Researcher: The target is a DJ-1/PfpI domain-containing protein from Streptococcus: MKKVLCIIYPNFSLYEITTLTSTLALSFDITIDYVASENSIVVSEDGLSCQPTKTLNQIRIEDYSCVILPGMVNIGPALQDEKLISFLRSLNEQDILIAAISSSGKFQSKSCPAR

The starting nanobody, numbered sequentially along its chain, is: QVQLVESGGGLVQAGGTLKLSCAASGSSLRNWDLAWYRQAPGKQRELVASITSGGRTNYADSVKGRFTISKDNAENTLYLRMNSLKPEDTAVYYCKAHLNIVRYDLEYWGQGTQVTVSS

Structure prediction before any mutation:
Amino acid sequence: MKKVLCIIYPNFSLYEITTLTSTLALSFDITIDYVASENSIVVSEDGLSCQPTKTLNQIRIEDYSCVILPGMVNIGPALQDEKLISFLRSLNEQDILIAAISSSGKFQSKSCPAR
Amino acid sequence: QVQLVESGGGLVQAGGTLKLSCAASGSSLRNWDLAWYRQAPGKQRELVASITSGGRTNYADSVKGRFTISKDNAENTLYLRMNSLKPEDTAVYYCKAHLNIVRYDLEYWGQGTQVTVSS
Repeated sequence: MKKVLCIIYPNFSLYEITTLTSTLALSFDITIDYVASENSIVVSEDGLSCQPTKTLNQIRIEDYSCVILPGMVNIGPALQDEKLISFLRSLNEQDILIAAISSSGKFQSKSCPAR
Repeated sequence: QVQLVESGGGLVQAGGTLKLSCAASGSSLRNWDLAWYRQAPGKQRELVASITSGGRTNYADSVKGRFTISKDNAENTLYLRMNSLKPEDTAVYYCKAHLNIVRYDLEYWGQGTQVTVSS
């Protein structure tokens, strides 16, 4: 069974993803890789320190069935992260399910944002 | 935030050459689609030249063969070399950066640099 890739980055909205990630891991026994651009602590928007399980250099997109993309309050810091932006842009060319989760709790299964 | 700062404008005689620069901060231009626009007094802003993140260029018919768009990813700078300048090229020239990624469709503009071509 293919894994699920969850991208994490400074000030990501941890609460938006927890119901989905817990269901995938606990109810369906699906492995989730929590991936950051660097191997360092990522702090969620509500202050929880998260150690990524892998970095962007350590993954191959073909190993995953889905990419979970949490919300972020301010894109500015992400725009300074060339590895992250290059990866996000590459998803435009991938045939992979993207879950772009919003604060409304609405799940989207398309390759581009609603806005 | 991404900031774009144009420079290199000025007054030049017809037939002359100028090289415009657009220095970027806040993000690497490598992943962005970039363009130069211009706006002459009393006219709408028009596309002059564009370069995709992959390097494909496009030019307005009025400037083909005279203008060259290029970028230097190491310097994080977009360029427009303008040769054989004509009075009708007189305008404020704007740098634009566009990034379309999942969830975001971002567009940033510089404040512009004046190019004036005298006869």

Modeller: Every structure and binding outcome here comes from prediction, not measurement.

Researcher: Would the S27R/L106R mutant be preferred over the starting design?

Modeller: No, it is predicted to bind far worse. The binder's Ser27 in CDR1 hydrogen-bonds to the backbone of target Leu79, while its Leu106 in CDR3 packs against target Ile75 and Leu79. With both arginines, no reliable pose emerges. Charge may suit this greasy patch poorly, but neither substitution can be blamed alone.

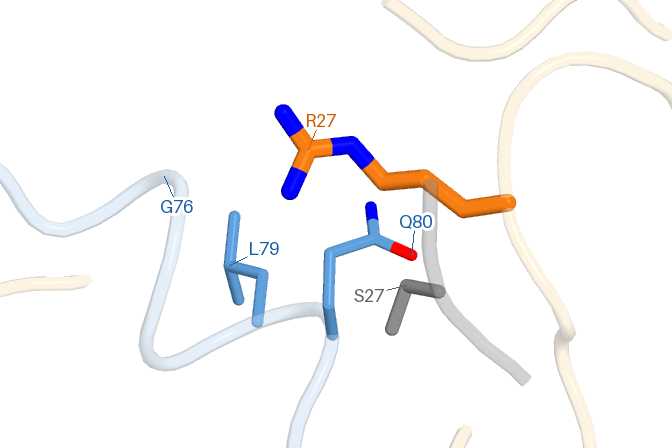
S27R near target Gly76, Leu79 and Gln80, with the old side chain gray, the new one orange and target residues blue. The close-ups each come from a single predicted structure, whose polar contacts are dashed; the discussion ignores those that don't recur across predictions.

Researcher: In what direction, if any, would N31G move binding?

Modeller: Sharply downward, in the prediction. Asn31 in CDR1 rests against target Ile85 and Ser86, and its backbone hydrogen-bonds to target Arg89. The glycine mutant has no dependable pose, perhaps because it loses that packing and loosens the loop.

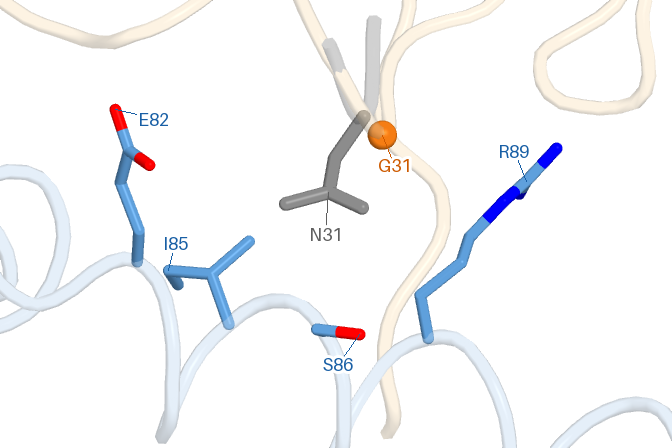
N31G near target Glu82, Ile85, Ser86 and Arg89.

Researcher: Does S53R/Y108F leave binding intact?

Modeller: No, predicted binding is impaired. Ser53 in CDR2 hydrogen-bonds to target Arg89, while Tyr108 in CDR3 only grazes target Leu79. The mutant's placement is uncertain. Repulsion between arginines is plausible, though the substitutions are not separated.

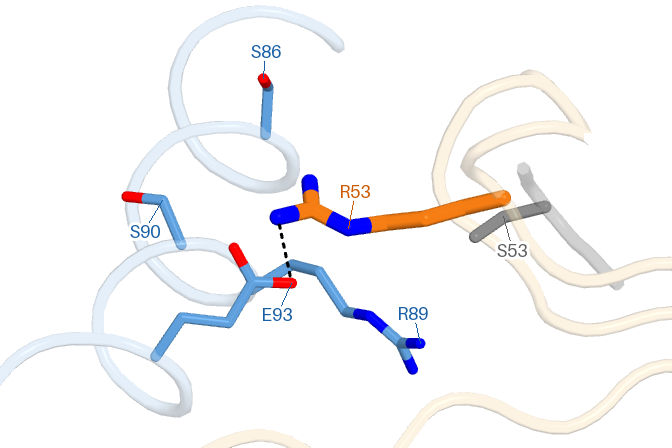
S53R near target Ser86, Arg89, Ser90 and Glu93.

Researcher: Is R103M predicted to be an improvement?

Modeller: No, it is roughly equal. Arg103 in CDR3 hydrogen-bonds to the backbone of target Leu69, Ala100 and Ile101. Methionine instead packs against that Ala100, apparently a fair exchange. The starting sequence remains the working design.

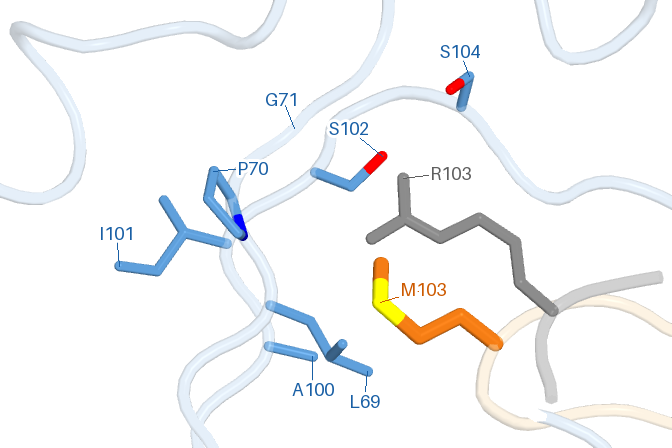
R103M near target Leu69, Ala100 and Ile101.

Researcher: Does R30K hurt or help?

Modeller: Neither, by the prediction. Arg30 in CDR1 forms a salt bridge with target Glu82. Lysine keeps the charge but hardly reaches it, suggesting the bridge itself is dispensable.

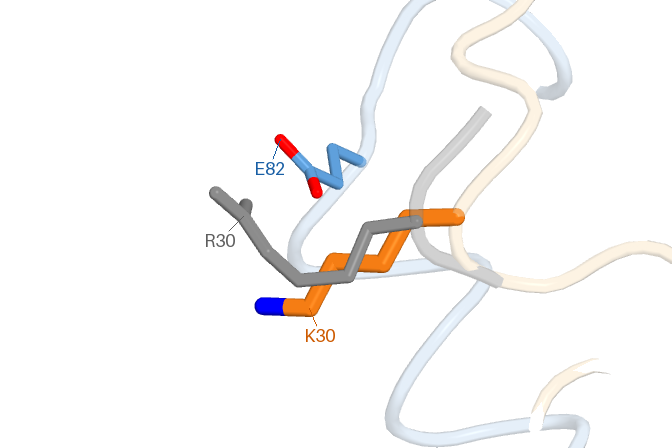
R30K beside target Glu82.

Researcher: Does S28G/L106R compromise recognition?

Modeller: No, predicted recognition is about the same. Glycine loses the hydrogen bond from Ser28 in CDR1 to target Glu82, and Arg106 finds no stable partner. The binder shifts, and its Ser27 stops packing against target Leu79. New contacts may compensate: binder Gly26 hydrogen-bonds to target Gln80, Asn31 bonds to the target's Glu82 backbone, and Tyr104 meets target Leu79.

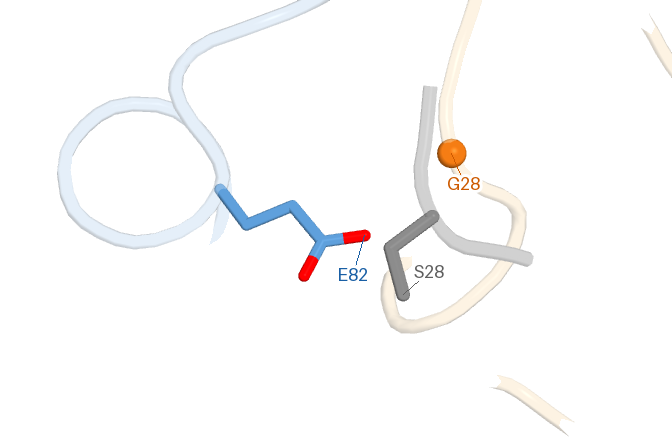
S28G beside target Glu82.

Researcher: Would Y104P be preferred over the working design?

Modeller: No, the working design is expected to bind far better. Tyr104 in CDR3 lies against target Ile75, and with proline no convincing pose appears. Either losing the ring or constraining the backbone could be responsible.

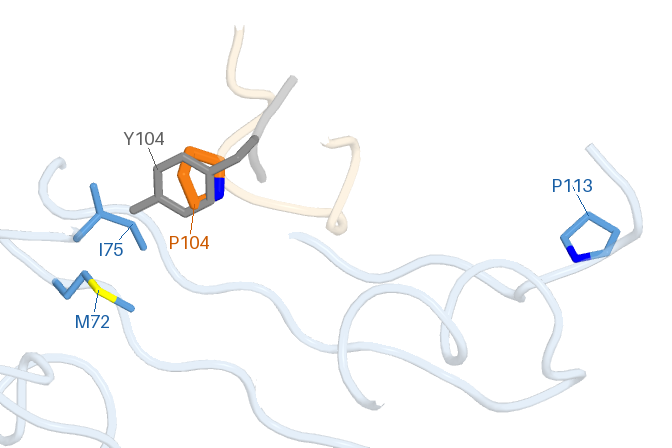
Y104P near target Met72, Ile75 and Pro113.

Researcher: Which way would S28P/N100H move binding?

Modeller: Upward, as modelled, so this becomes the working design. Pro28 trades serine's hydrogen bond for packing against target Gln80 as well as Glu82, and binder Asn31 gains a bond to that glutamate's backbone. His100 in CDR3 keeps asparagine's backbone bond to target Asn92. Proline may steady CDR1, but the credit belongs to the pair.

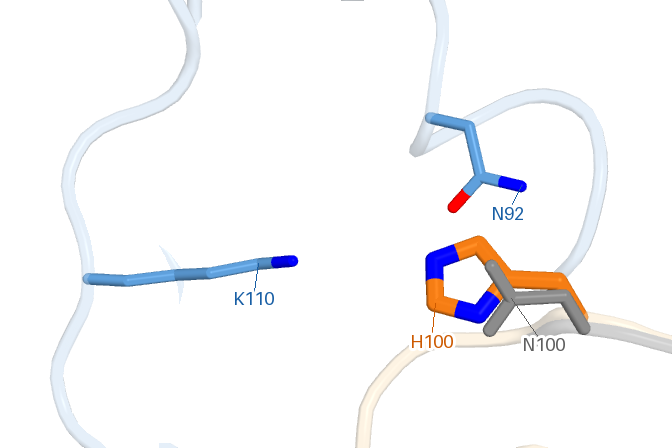
N100H near target Asn92 and Lys110.

Researcher: Does N31Y leave binding intact?

Modeller: No, it weakens predicted binding. Tyrosine keeps contact with target Ile85 but loses asparagine's hold on Ser86 and Arg89, and bonds to the target backbone at Leu79 instead of Glu82. The binder moves, making contacts elsewhere while its Pro28 leaves target Gln80 and Glu82. The ring seems too large for the original fit.

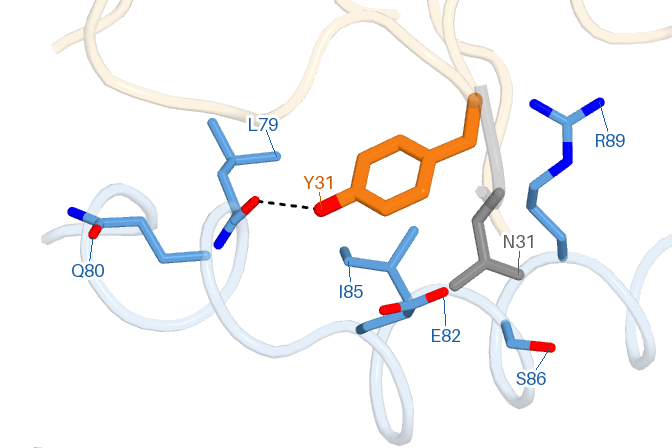
N31Y near target Leu79, Glu82, Ile85, Ser86 and Arg89.

Researcher: Is G26Q/P28Q an improvement?

Modeller: No, a predicted step backward. In CDR1, Gln26 hydrogen-bonds to target Gln80, which glycine only brushes. But Gln28 keeps just the target Glu82 contact, and binder Asn31 loses its bond to that residue's backbone. Loop shape may matter more than an added polar contact.

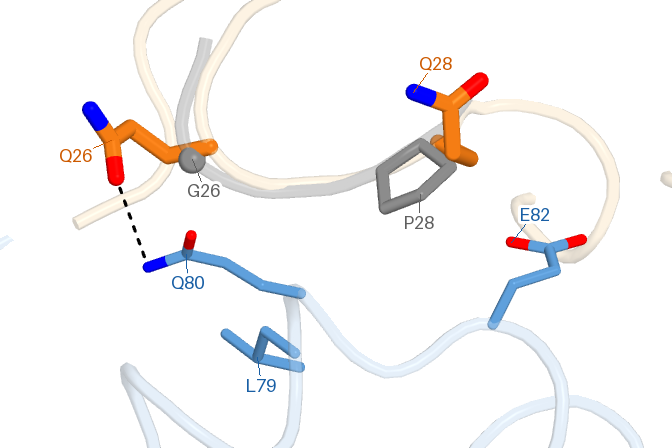
G26Q/P28Q near target Leu79, Gln80 and Glu82.

Researcher: Does D33S/Y108A hurt or help?

Modeller: It hurts predicted binding. Serine removes the salt bridge from Asp33 in CDR1 to target Arg89, and alanine removes Tyr108's faint contact with target Leu79. Binder Asn31 gains a hydrogen bond to that arginine, apparently not enough. Either substitution could carry the cost.

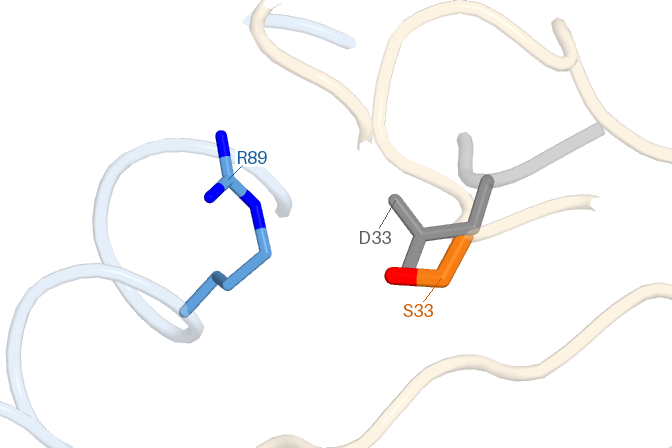
D33S beside target Arg89.

Researcher: Does V102P compromise recognition?

Modeller: No, predicted recognition improves, and the working design takes it on. Val102 in CDR3 packs against target Leu69 and Ile98; proline also reaches Leu88 and Leu91, so its compact ring seems to fit this hydrophobic patch better. Binder Leu99 gains contact with target Arg89, while Asp33 loses its salt bridge there, so that bridge appears expendable.

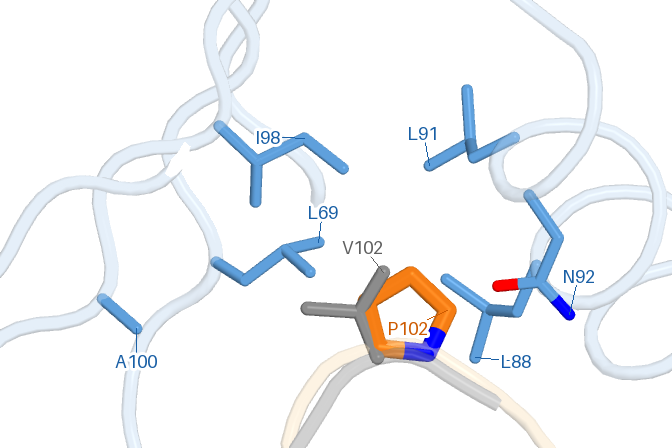
V102P among target Leu69, Leu88, Leu91 and Ile98.

Researcher: Would N31H/P102L be preferred over the working design?

Modeller: No, it is predicted to bind far worse. His31 still touches target Glu82, Ile85, Ser86 and Arg89 but loses the backbone bond to Arg89. Leu102 gives up target Leu88 and gains a backbone bond to Asn92. Binder Pro28 and Arg30 stop packing against target Glu82, and binder Ile101 leaves target Arg89. Both loops seem disturbed, and the blame cannot be divided.

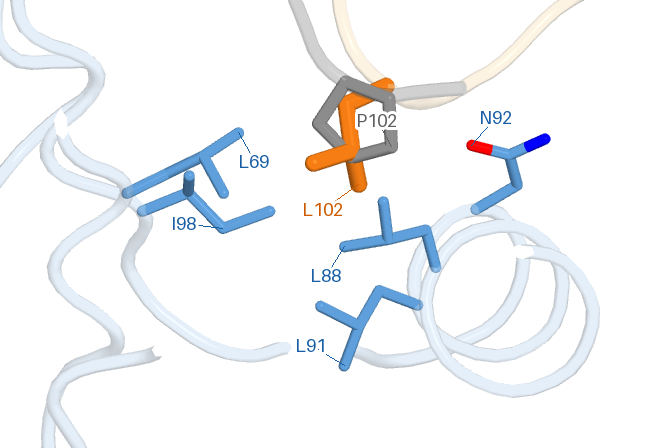
P102L near target Leu69, Leu88, Leu91, Asn92 and Ile98.

Researcher: In what direction would P28W/R30W move binding?

Modeller: Downward, according to the prediction. Trp28 only skims target Leu79 and Glu82, losing proline's packing. Trp30 rests against target Glu82 without a salt bridge, and binder Asn31 loses its bond to that residue's backbone. Bulky rings seem a poor match for this polar edge.

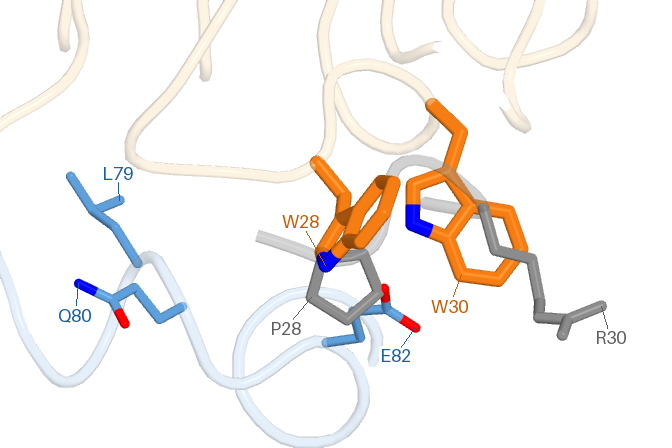
P28W/R30W near target Leu79, Gln80 and Glu82.

Researcher: Does Y104A leave binding intact?

Modeller: Yes, predicted binding is essentially untouched, and the working design keeps tyrosine. Alanine exchanges contacts with target Met72 and Ile75 for Phe107, while binder Leu106 picks up target Ile75. The ring looks unnecessary, so proline's earlier cost probably came from the backbone.

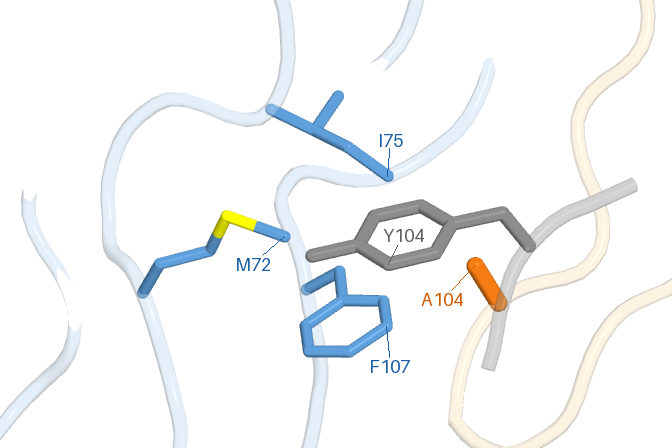
Y104A near target Met72, Ile75 and Phe107.

Researcher: Is P102L/R103I an improvement?

Modeller: No, a large predicted step backward. Leu102 loses target Leu69 and Leu88. Ile103 packs against target Ala100 and Lys110, without arginine's bonds to the target's Leu69 and Pro70 backbone. The binder shifts, and its Asn31, Ile101 and Tyr104 each lose contacts. Both P102L mutants fare badly, which casts suspicion on leucine without isolating it.

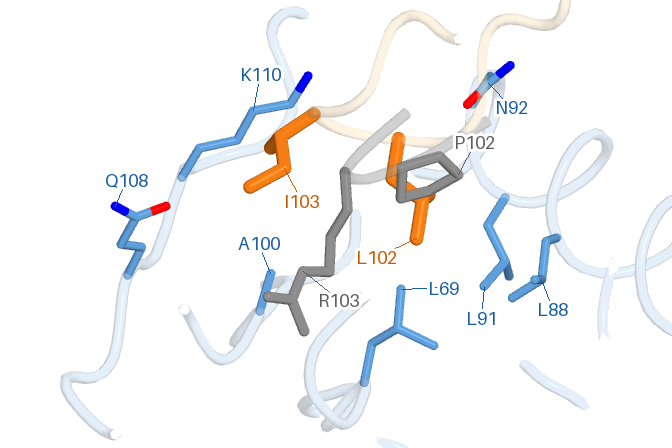
P102L/R103I near target Leu69, Leu88, Leu91, Ala100 and Lys110.

Researcher: Does R103M/Y104A hurt or help?

Modeller: It helps predicted binding and becomes the working design. Met103 replaces arginine's hydrogen bonds with packing against target Tyr9, Leu69 and Leu88, while Ala104 meets target Phe107. Each was neutral alone, although R103M was tried on the starting sequence. Removing tyrosine, or having Pro102 alongside, may let flexible methionine settle into this hydrophobic site.

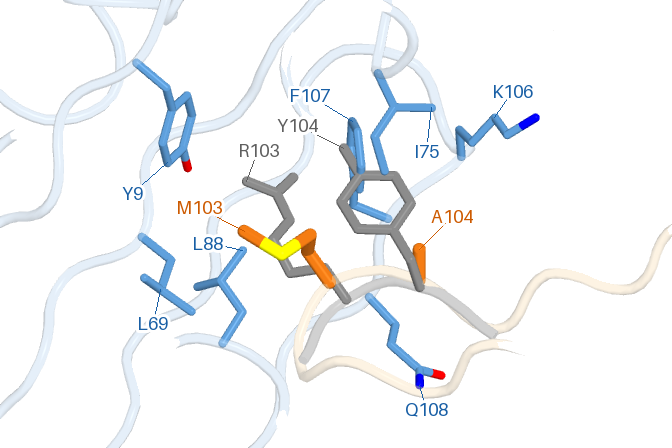
R103M/Y104A near target Tyr9, Leu69, Ile75, Leu88 and Phe107.

Researcher: Does L106K compromise recognition?

Modeller: Yes, severely, in the prediction. Leu106 packs against target Leu79, whereas lysine merely brushes target Ile75. Arginine was tolerated here alongside S28G, but in a shifted pose where binder Tyr104 covered target Leu79. With Ala104, that fallback may be gone.

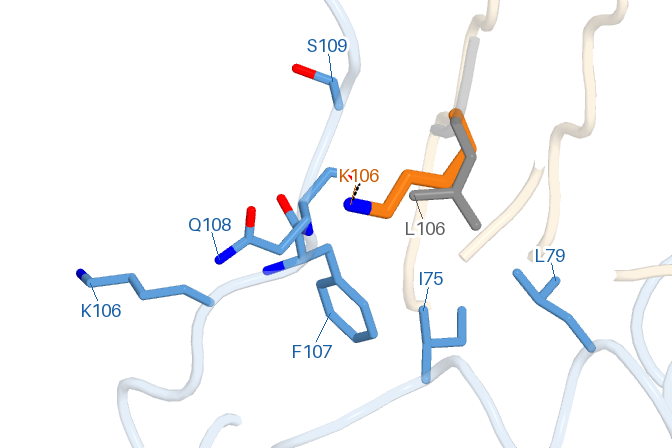
L106K near target Ile75, Leu79, Lys106 and Phe107.

Researcher: Which design is best overall, and what does this target want?

Modeller: S28P/N100H/V102P/R103M/Y104A, predicted to bind far better than the start, with a confidently modelled interface: QVQLVESGGGLVQAGGTLKLSCAASGSPLRNWDLAWYRQAPGKQRELVASITSGGRTNYADSVKGRFTISKDNAENTLYLRMNSLKPEDTAVYYCKAHLHIPMADLEYWGQGTQVTVSS

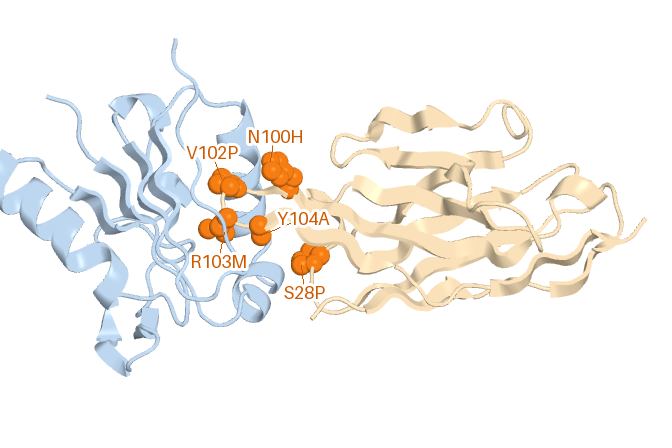
The final complex, with the target pale blue, the binder pale orange and side chains differing from the start as orange spheres.

Modeller: The predictions favor hydrophobic CDR3 side chains of the right shape. Binder Pro102 fits among target Leu69, Leu88, Leu91 and Ile98, and Met103, paired with small Ala104, reaches target Tyr9, Leu69 and Leu88. Binder Leu106 covers target Leu79. Binder Leu99 and Ile101, never varied, pack along target Ile85, Leu88 and Arg89, while His100 holds target Asn92 through its backbone.

In the other loops, the predictions favor compact residues: Pro28 against target Gln80 and Glu82, Asn31 spanning target Glu82 to Arg89, and the hydrogen-bonding serines at 27 and 53. Salt bridges appear less important.

They disfavor glycine or tyrosine at binder position 31, proline at 104 and, alongside Ala104, lysine at 106. On evidence from paired substitutions only, they also discourage tryptophans at 28 and 30, arginine at 27 or 53, and leucine at 102.